# Tuning an antibody against an LprI-like protein

The target is a lysozyme inhibitor LprI-like N-terminal domain-containing protein from Enterobacterales.

Target sequence: MKKILIICLFSFAVSAREECNTITSSDQAHLCSFQKKDEISARLNKEYHLYINEIKKSYSSDVKLGNKLLDKVHLAQSEWMAYMNASCDIYAFQIEENSKSHTLAINHCVSEMSEKRIKEIAKMIENI

Starting antibody Fv, numbered sequentially along each chain: VH: EVQLVESGGGLVQPGGSLRLSCAASGFTFSIYGMNWVRQAPGKGLEWVGQISTKRNSYTTHYAESVKGRFTISRDDSKNSLYLQMNSLKTEDTAVYYCARLLPWPSGIDDYWGQGTTVTVSS VL: DIVMTQTPLSLSVTPGQPASISCKSSQSLLNFFPQNQLNWVLQKPGQSPQRLIYEASYRDSGVPDRFSGSGSGTDFTLKISRVEAEDVGVYYCMQSVNLFTFGQGTKLEIK

Predicted structure:
């Protein structure tokens, strides 16, 4: 029953995905690039916070060591975000900055790098 | 454990100066930004200002109510945060808290000190 | 400047009953990623502030699951499913998308 209610929320997401399942215009492609980027970025954010929480649980008996690890994890994520931004500027370098094509390229780059980061964090969670 | 301990509060006359300190322990101080937040008697919380990390060139930002009068600094070798308060006014009377900021892009306060009381009165 | 408006400013609740606090911002609190830069902070009587909820909906460590945060963009809600005596204090929402701004606070009392 509760999963069916989540499915109802996914009905709104499915409706948005159906809008993006068949892309027939450049305006639709531009909009859908934002939806994909937002979706993947939200998944990355959830995975990162899951990792933080799993560390806190695993190190509940040694809080000092847990905090040392959390310091490294907080720093690594901040550095990864900076790296992603710089990398996507490189990826979109030759596209006019005020164009829809530039924004689409940035969103694509952010989506691709975020997908890879989700997988990296998931492996880090497994290795706790 | 993460600890933040403020000190240096006291009674001062209007127009006076006071320097607050915040001693940090239990984490790598140098990689976190820091906030000052205050609470006047019987009032809500008010953000005072922030300082970033060495990586971000120790950039500071201040609330308009204190800009030009307060200066935030830090000494990473001493795990310490400071608030220099000049030209104090009676409306600066408050408990002053330091708080740890998560690194960018979060930039959210996650741990708070116990506070130190500043009273500006004739 | 981002204005944060809390309602109600005061709330008196019978133990075991639910409570709900609203926080509205004058501008969207979503960043590029998008993350809602909205926190809920509790100040119990005689204590310093402590974080309860971050990014609108994530509970901090040690916060009971009777606390939940929801909302996005400009409209946010903190709910306590069953108020207990230890929940007394002042609840603040805070934005961190552009510098920092607190709401006025909501004082929760036991009836």
């Amino acid at each position: 029953m509760k999963k069916i209610l989540i499915i109802c929320l996914f009905s709104f997401a499915v409706s948005a995905r159906e809008e993006c399942n068949t892309i027939t215009s450049s305006d639709q492609a531009h909009l859908c690039s934002f939806q994909k980027k937002d979706e993947i970025s939200a998944r990355l954010n959830k995975e990162y916070h899951l990792y933080i929480n799993e560390i806190k649980k695993s190190y509940s008996s040694d809080v000092k060591l847990g905090n040392k690890l959390l310091d490294k994890v907080h720093l690594a994520q901040s550095e990864w975000m900076a790296y992603m931004n710089a990398s996507c500027d490189i990826y979109a370098f030759q596209i006019e900055e005020n164009s829809k094509s530039h924004t689409l390229a940035i969103n694509h780059c952010v989506s691709e790098m975020s997908e890879k980061r989700i997988k990296e964090i998931a492996k880090m969670i497994e290795n706790i | 454990e993460v600890q933040l301990v403020e000190s240096g509060g006291g009674l001062v006359q209007p127009g006076g100066s006071l320097r607050l300190s915040c001693a940090a322990s239990g984490f790598t101080f140098s990689i976190y930004g820091m906030n000052w937040v205050r609470q006047a008697p019987g009032k809500g919380l008010e953000w005072v200002g922030q300082i970033s990390t060495k990586r971000n060139s120790y950039t500071t930002h201040y609330a308009e109510s204190v800009k030009g009068r307060f200066t935030i600094s830090r000494d990473d070798s001493k795990n310490s945060l400071y608030l220099q308060m000049n030209s104090l006014k009676t409306e600066d009377t408050a408990v002053y808290y330091c708080a740890r900021l998560l690194p960018w892009p979060s930039g959210i306060d996650d741990y708070w000190g116990q506070g130190t009381t500043v009273t500006v009165s004739s | 400047d981002i204005v944060m408006t809390q309602t109600p400013l005061s709330l008196s609740v019978t133990p075991g009953q639910p409570a709900s606090i609203s926080c509205k911002s004058s501008q969207s609190l979503l960043n590029f990623f998008p993350q809602n830069q909205l926190n809920w902070v509790l100040q119990k009587p005689g204590q310093s502030p402590q974080r309860l909820i971050y990014e609108a909906s994530y509970r901090d460590s040690g916060v009971p699951d009777r606390f939940s945060g929801s909302g996005s963009g400009t409209d946010f809600t903190l709910k306590i499913s069953r108020v207990e005596a230890e929940d007394v204090g002042v609840y603040y929402c805070m934005q961190s998308v552009n510098l920092f701004t607190f709401g006025q606070g909501t004082k929760l009392e036991i009836k």

Every structure here is predicted, and every verdict on binding is computed from those structures rather than measured.

## Charged residues in CDR-L2 and CDR-H2

Light-chain Glu55 hydrogen-bonds to target Asn45 and His49 and rests against that histidine. Does E55L improve predicted binding over the starting design? No, it declines. The candidate cannot be placed reliably on the target, so its contacts are unknown. Leucine's side chain cannot form either hydrogen bond, which is the likely cost.

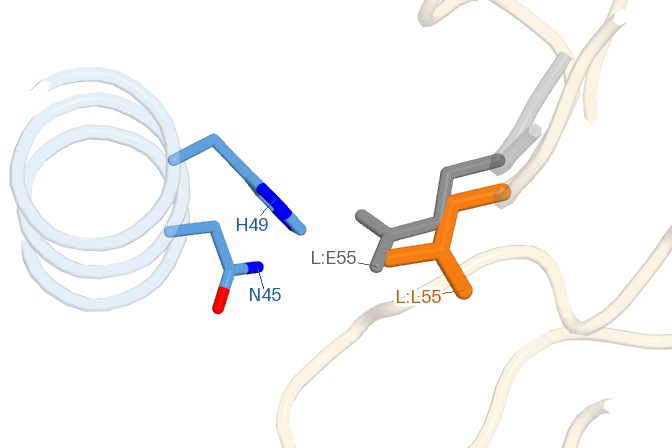
Light-chain E55L is shown beside target Asn45 and His49, with the old side chain gray, the new one orange and target residues blue. Dashes in these pictures mark polar contacts in a single prediction; only those that persist from model to model count as bonds in the text.

Heavy-chain Arg55 lies against target Glu79 and forms a salt bridge with it. Gain, loss or no change from R55Q? Essentially no change in predicted binding, so arginine stays. Glutamine only grazes target Leu75 and Glu79, suggesting that the bridge contributes little.

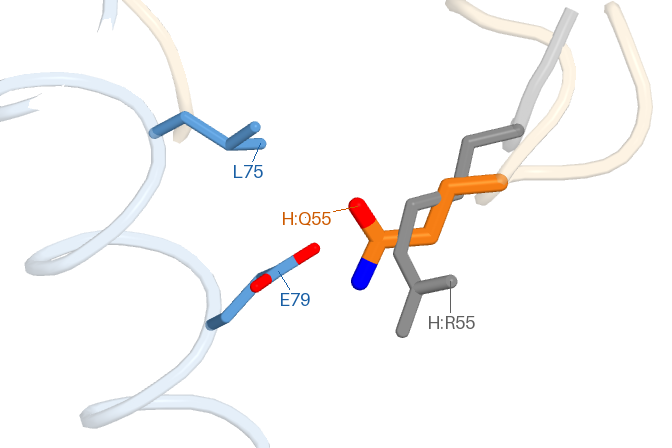
Heavy-chain R55Q is shown with target Leu75 and Glu79.

Heavy-chain R55E reverses the charge of that same bridging arginine. Is predicted binding better, or not? Not better, just about the same, and arginine again stays. The glutamate sits near the equally negative target Glu79 without an evident penalty, perhaps because water screens charges at this spot.

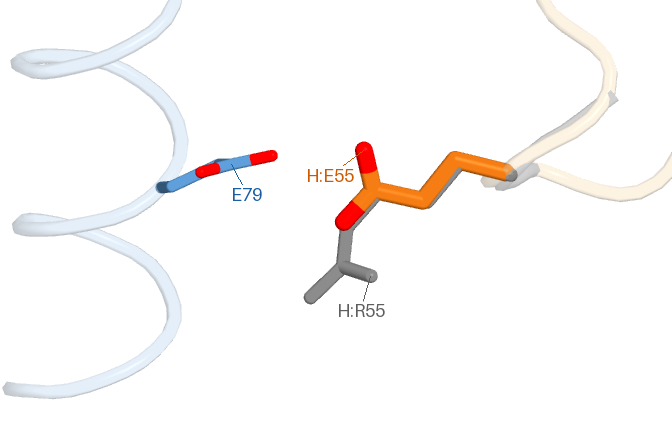
Heavy-chain R55E appears near target Glu79, with the old binder laid onto the new pose.

## The CDR3 loops and CDR-H1

Heavy-chain Ile108, in CDR-H3, makes no consistent contact with the target. Does the I108L version have improved predicted binding? Yes, and it becomes the best design so far. Leucine finds no regular partner in this candidate either, but heavy-chain Trp104 now touches target Ala82. Moving the side chain's branch point away from the backbone may let the loop settle more comfortably.

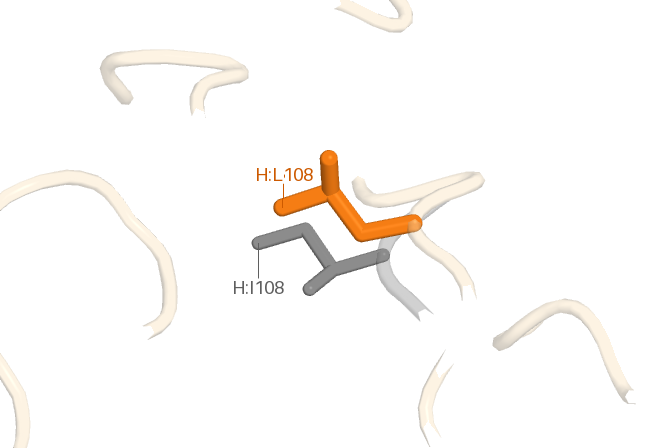
Heavy-chain I108L is shown, with no target residue near enough to draw.

Light-chain Val97, in CDR-L3, also lacks a regular target partner. Is V97L a gain, a loss or no change? A predicted loss, so valine stays. Leucine does not engage the target. Elsewhere, heavy-chain Tyr32 trades its hydrogen bond to target His74 for simple packing, and heavy-chain Arg55 gains packing against target Glu79. The extra bulk may act indirectly by nudging neighboring loops.

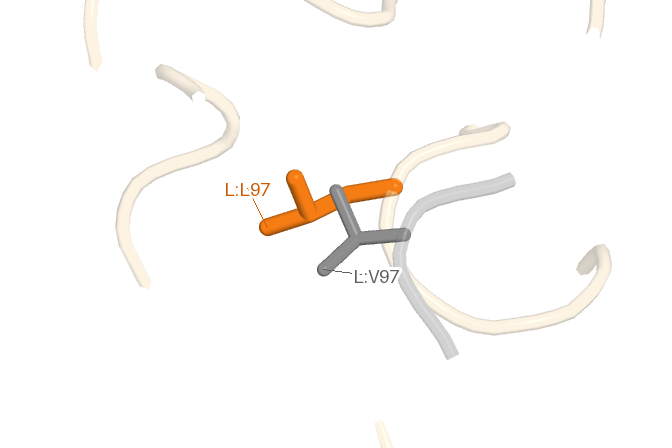
Light-chain V97L is shown, with no target residue in range.

Heavy-chain Tyr32, in CDR-H1, leans on target Asp71 and hydrogen-bonds to both Asp71 and His74. Is modelled binding better after Y32R, or not? No, it is worse. Arginine contacts both residues, with a salt bridge to Asp71 and hydrogen bonds to its backbone and to His74, and CDR-H3 picks up contacts too. However, heavy-chain Thr28 and Ile31 lose their packing against target Asp71, as does heavy-chain Leu102 against target His74. The new charge pair probably fails to repay the disturbed fit around it.

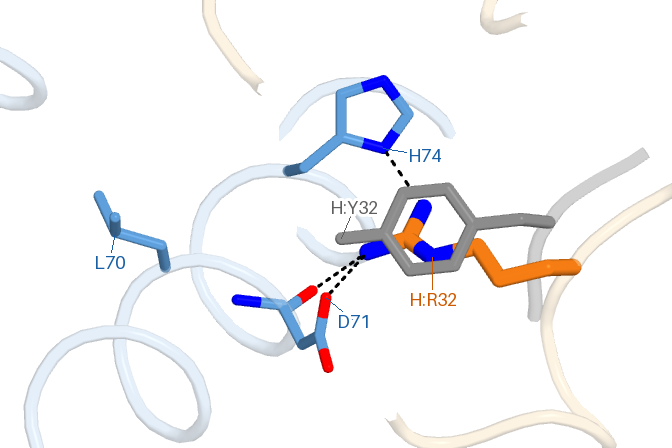
Heavy-chain Y32R is shown with target Leu70, Asp71 and His74.

## Across the light-chain loops

Light-chain Pro34, in CDR-L1, rests on target Asp38. Compared with the best design so far, does P34A improve predicted binding? Yes, and it is kept alongside heavy-chain I108L. Alanine nestles against target Ser41 and Ala42. Farther off, target Lys56 loses a hydrogen bond to light-chain Ser61 and gains a salt bridge to light-chain Asp60, though it also nears the positive light-chain Arg51. Removing proline's rigid ring may let the loop fit the target helix better.

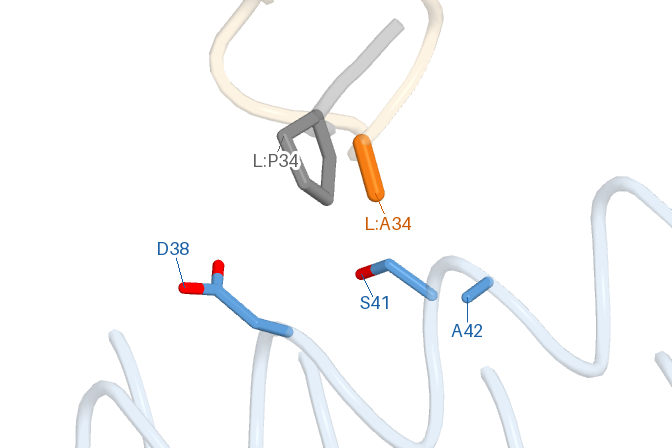
Light-chain P34A appears beside target Asp38, Ser41 and Ala42.

Light-chain Ser61, in CDR-L2, now only brushes target Lys56. Gain, loss or no change from S61Y? A predicted gain, and the substitution is carried forward. Tyrosine lies against target Lys56 and Lys57. Lysine has a long hydrocarbon stem beneath its charge, and an aromatic ring plausibly covers surface there that serine cannot reach.

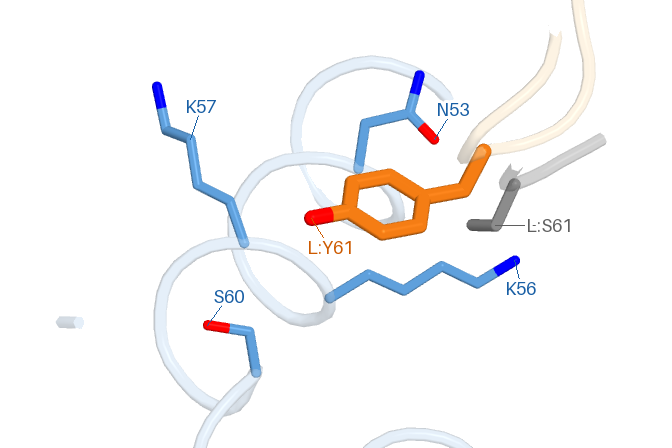
Light-chain S61Y is shown with target Asn53, Lys56, Lys57 and Ser60.

Light-chain Phe32, in CDR-L1, touches target Lys37 and Val110, and its backbone hydrogen-bonds to Lys37. Is predicted binding better after F32G? It is about unchanged, so phenylalanine stays. Glycine gives up the packing but keeps the backbone bond, while heavy-chain Glu1 gains a contact with target Lys64. The ring seems to matter less than its size would suggest.

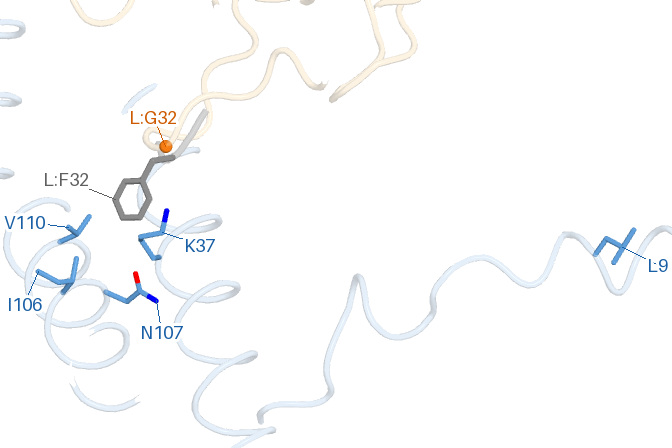
Light-chain F32G appears among target residues including Lys37, Ile106, Asn107 and Val110.

Light-chain V97K puts a charge where valine has no lasting target contact. Does this version improve on the best design so far? No, predicted binding declines sharply. Lysine finds no stable partner. Light-chain Tyr54 gains a hydrogen bond to target His49, but heavy-chain Tyr32 and Trp104 lose theirs to target His74 and Ser78, and heavy-chain Pro105 leaves target Met81. As with leucine, a longer side chain here appears to unsettle the heavy-chain loops.

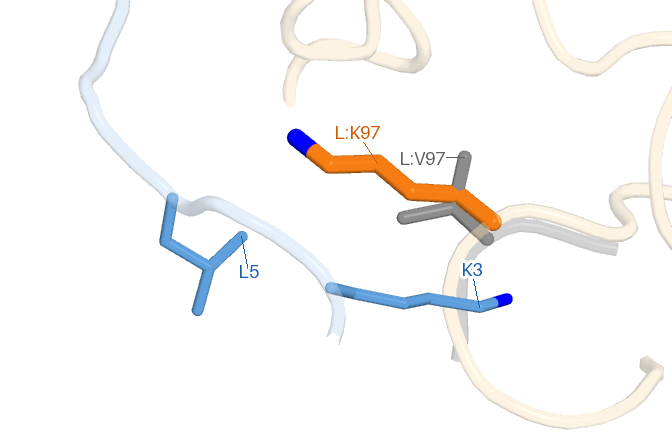
Light-chain V97K is shown with target Lys3 and Leu5.

Light-chain Tyr58, in CDR-L2, sits against target Lys46 and His49. Does Y58S bring a gain, a loss or no change? A large predicted loss. Serine has no dependable hold on the target, and the antibody shifts. Light-chain Glu55 loses its packing with target His49, while heavy-chain Trp104 and Pro105 exchange contacts at target Ser78 and Met81 for others at Tyr48, His49 and Gln77. The tyrosine ring may be a brace that sets the binding orientation.

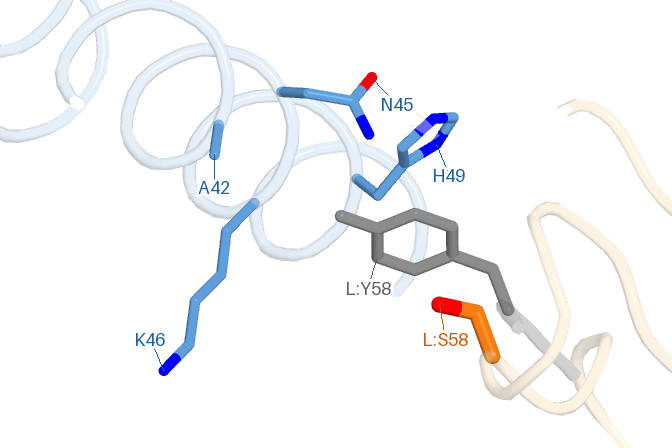
Light-chain Y58S appears beside target Ala42, Asn45, Lys46 and His49.

Light-chain Val97 still has no regular target partner, and V97L now returns in a design carrying light-chain P34A+S61Y. Is modelled binding better this time, or not? No, it is far worse. Leucine again stays unengaged, while heavy-chain Trp104 loses its backbone bond to target Ser78 and meets Gln77, and heavy-chain Pro105 moves from target Met81 to Tyr48 and His49. All the results here suggest that compact valine supports the arrangement of nearby loops.

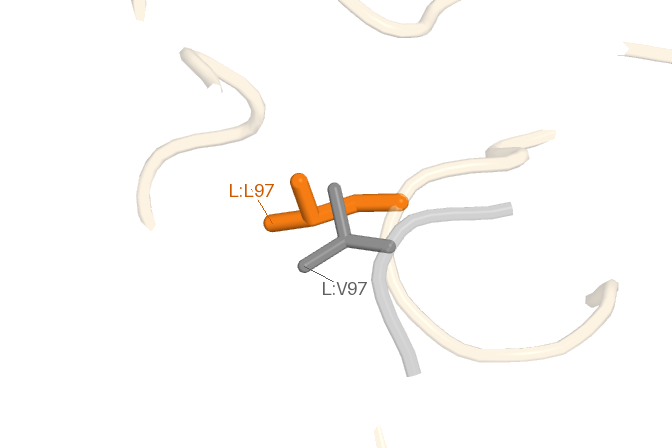
Light-chain V97L is shown, with no target residue close enough to include.

Light-chain Y58R replaces the ring that touches target Lys46 and His49 with a long, positive side chain. Does predicted binding improve? No, it falls steeply. No trustworthy placement emerges, so contacts cannot explain the result. Losing the ring is a plausible cause, possibly compounded by repulsion from target Lys46.

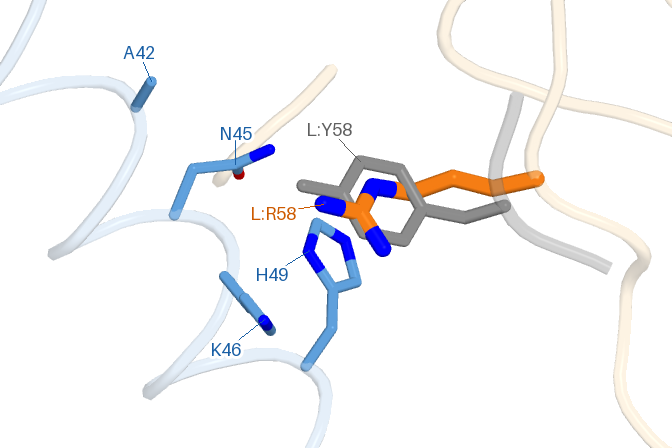
Light-chain Y58R is shown with target Ala42, Asn45, Lys46 and His49.

## The CDR1 loops and the patch around target His49

Heavy-chain Gly33, in CDR-H1, makes no persistent contact with the target. Gain, loss or no change from G33A? A predicted gain, making this candidate the best design so far. Alanine has no regular partner either, but the antibody repositions. Heavy-chain Ile31 meets target His74, heavy-chain Trp104 hydrogen-bonds to target Asn45, and heavy-chain Pro105 touches target Tyr48. In exchange, target His74 loses its hydrogen bond to heavy-chain Tyr32 and its packing with heavy-chain Leu102 and Pro103. Alanine restricts the backbone more than glycine and may steady a useful loop shape, though the contacts alone do not settle the cause.

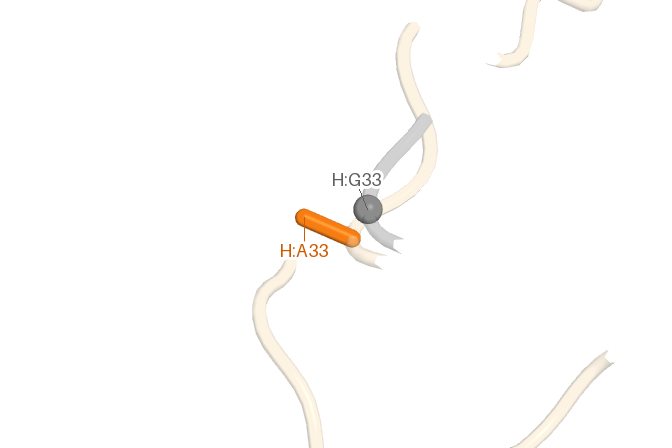
Heavy-chain G33A is shown, with no target residue nearby to draw.

Light-chain Gln35, in CDR-L1, touches target Asn45 and hydrogen-bonds to it. Is predicted binding better after Q35H, or not? No, it is worse. Histidine contacts target Ala42 and Asn45, but its hydrogen bonds go to the side chain and backbone of target Ser41. The flexible amide's bond to Asn45 appears to be worth more than these replacements.

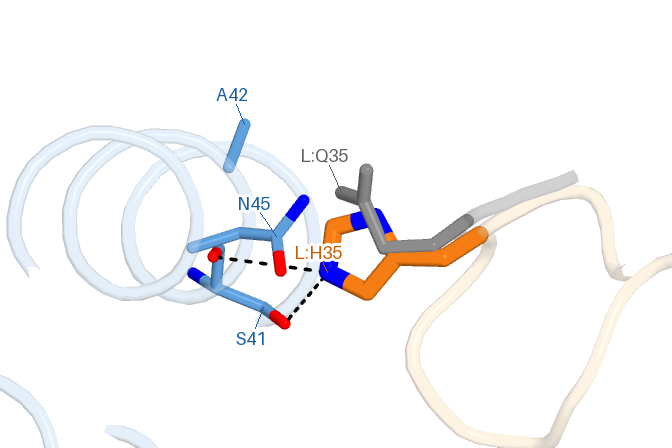
Light-chain Q35H appears beside target Ser41, Ala42 and Asn45.

In the best design so far, light-chain Tyr58 rests on target His49. Does the Y58K version have improved predicted binding? No, it declines. Lysine still reaches His49, but light-chain Tyr61 loses its contact with target Lys56. Together with serine and arginine, this suggests that a broad, rigid ring gives support that small or flexible side chains cannot.

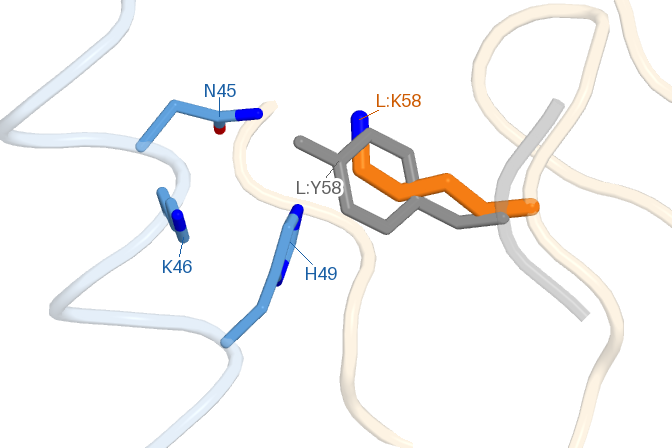
Light-chain Y58K is shown with target Asn45, Lys46 and His49.

Heavy-chain Thr28, in CDR-H1, fits against target Asp71 and hydrogen-bonds to it through both backbone and side chain. Is T28R a gain, a loss or no change? A predicted loss, so threonine stays. Arginine keeps the packing and the backbone bond, and heavy-chain Ile31 gains a contact with target Leu75. However, the side-chain bond disappears and no salt bridge replaces it. A short, well-placed hydroxyl probably suits this aspartate better.

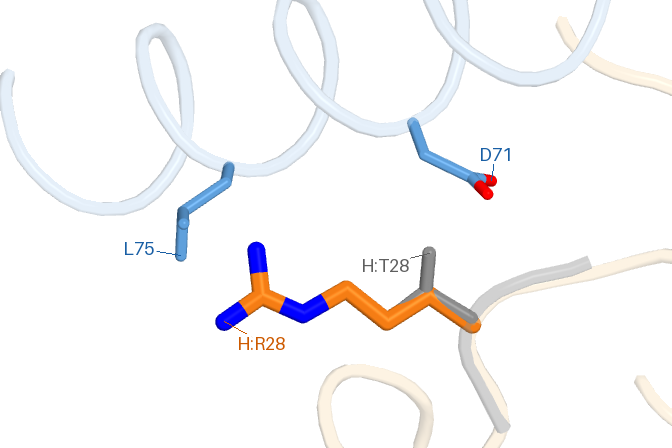
Heavy-chain T28R appears beside target Asp71 and Leu75.

## The whole interface

The best design overall combines heavy-chain G33A+I108L with light-chain P34A+S61Y. It is predicted to bind far better than the starting antibody, and its interface is modelled with confidence.

Final sequence: VH: EVQLVESGGGLVQPGGSLRLSCAASGFTFSIYAMNWVRQAPGKGLEWVGQISTKRNSYTTHYAESVKGRFTISRDDSKNSLYLQMNSLKTEDTAVYYCARLLPWPSGLDDYWGQGTTVTVSS VL: DIVMTQTPLSLSVTPGQPASISCKSSQSLLNFFAQNQLNWVLQKPGQSPQRLIYEASYRDYGVPDRFSGSGSGTDFTLKISRVEAEDVGVYYCMQSVNLFTFGQGTKLEIK

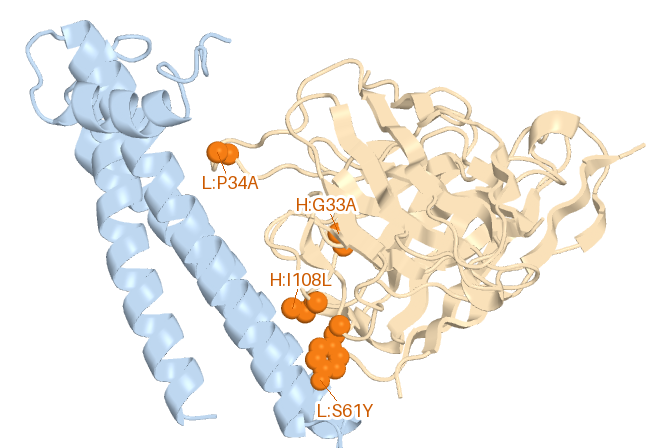
The final complex shows the target in pale blue and the binder in pale orange, with side chains that differ from the start as orange spheres.

On the heavy-chain side, the predictions favor neutral hydrogen-bond donors facing target Asp71, namely the hydroxyls of Thr28 and Tyr32, with Ile31 adding nonpolar contact. In CDR-H3, heavy-chain Trp104 and Pro105 cover target Met81. In the final model, heavy-chain Leu108 also reaches target Ile52, Leu70 and His74, and heavy-chain Asp109 forms a salt bridge with target Lys56. Of those CDR-H3 positions, only 108 is tested by substitution.

On the light-chain side, they favor polar Gln35 and Glu55 as partners for target Asn45, with Glu55 also bonding to target His49. Aromatic rings do well at light-chain 58, against target His49, and at light-chain 61, against target Lys56. Compact residues are preferred where loop shape seems to matter: alanine at heavy-chain 33 and light-chain 34, and valine at light-chain 97. The charge at heavy-chain 55 and the ring at light-chain 32 look optional.

The predictions discourage longer side chains at light-chain 97, losing the ring at light-chain 58, giving up the light-chain hydrogen bonds to target Asn45, and placing arginine at heavy-chain 28 or 32 simply because target Asp71 is negative. Overall, they favor well-placed hydrogen bonds, tyrosine packing and modest loop adjustments over added positive charge.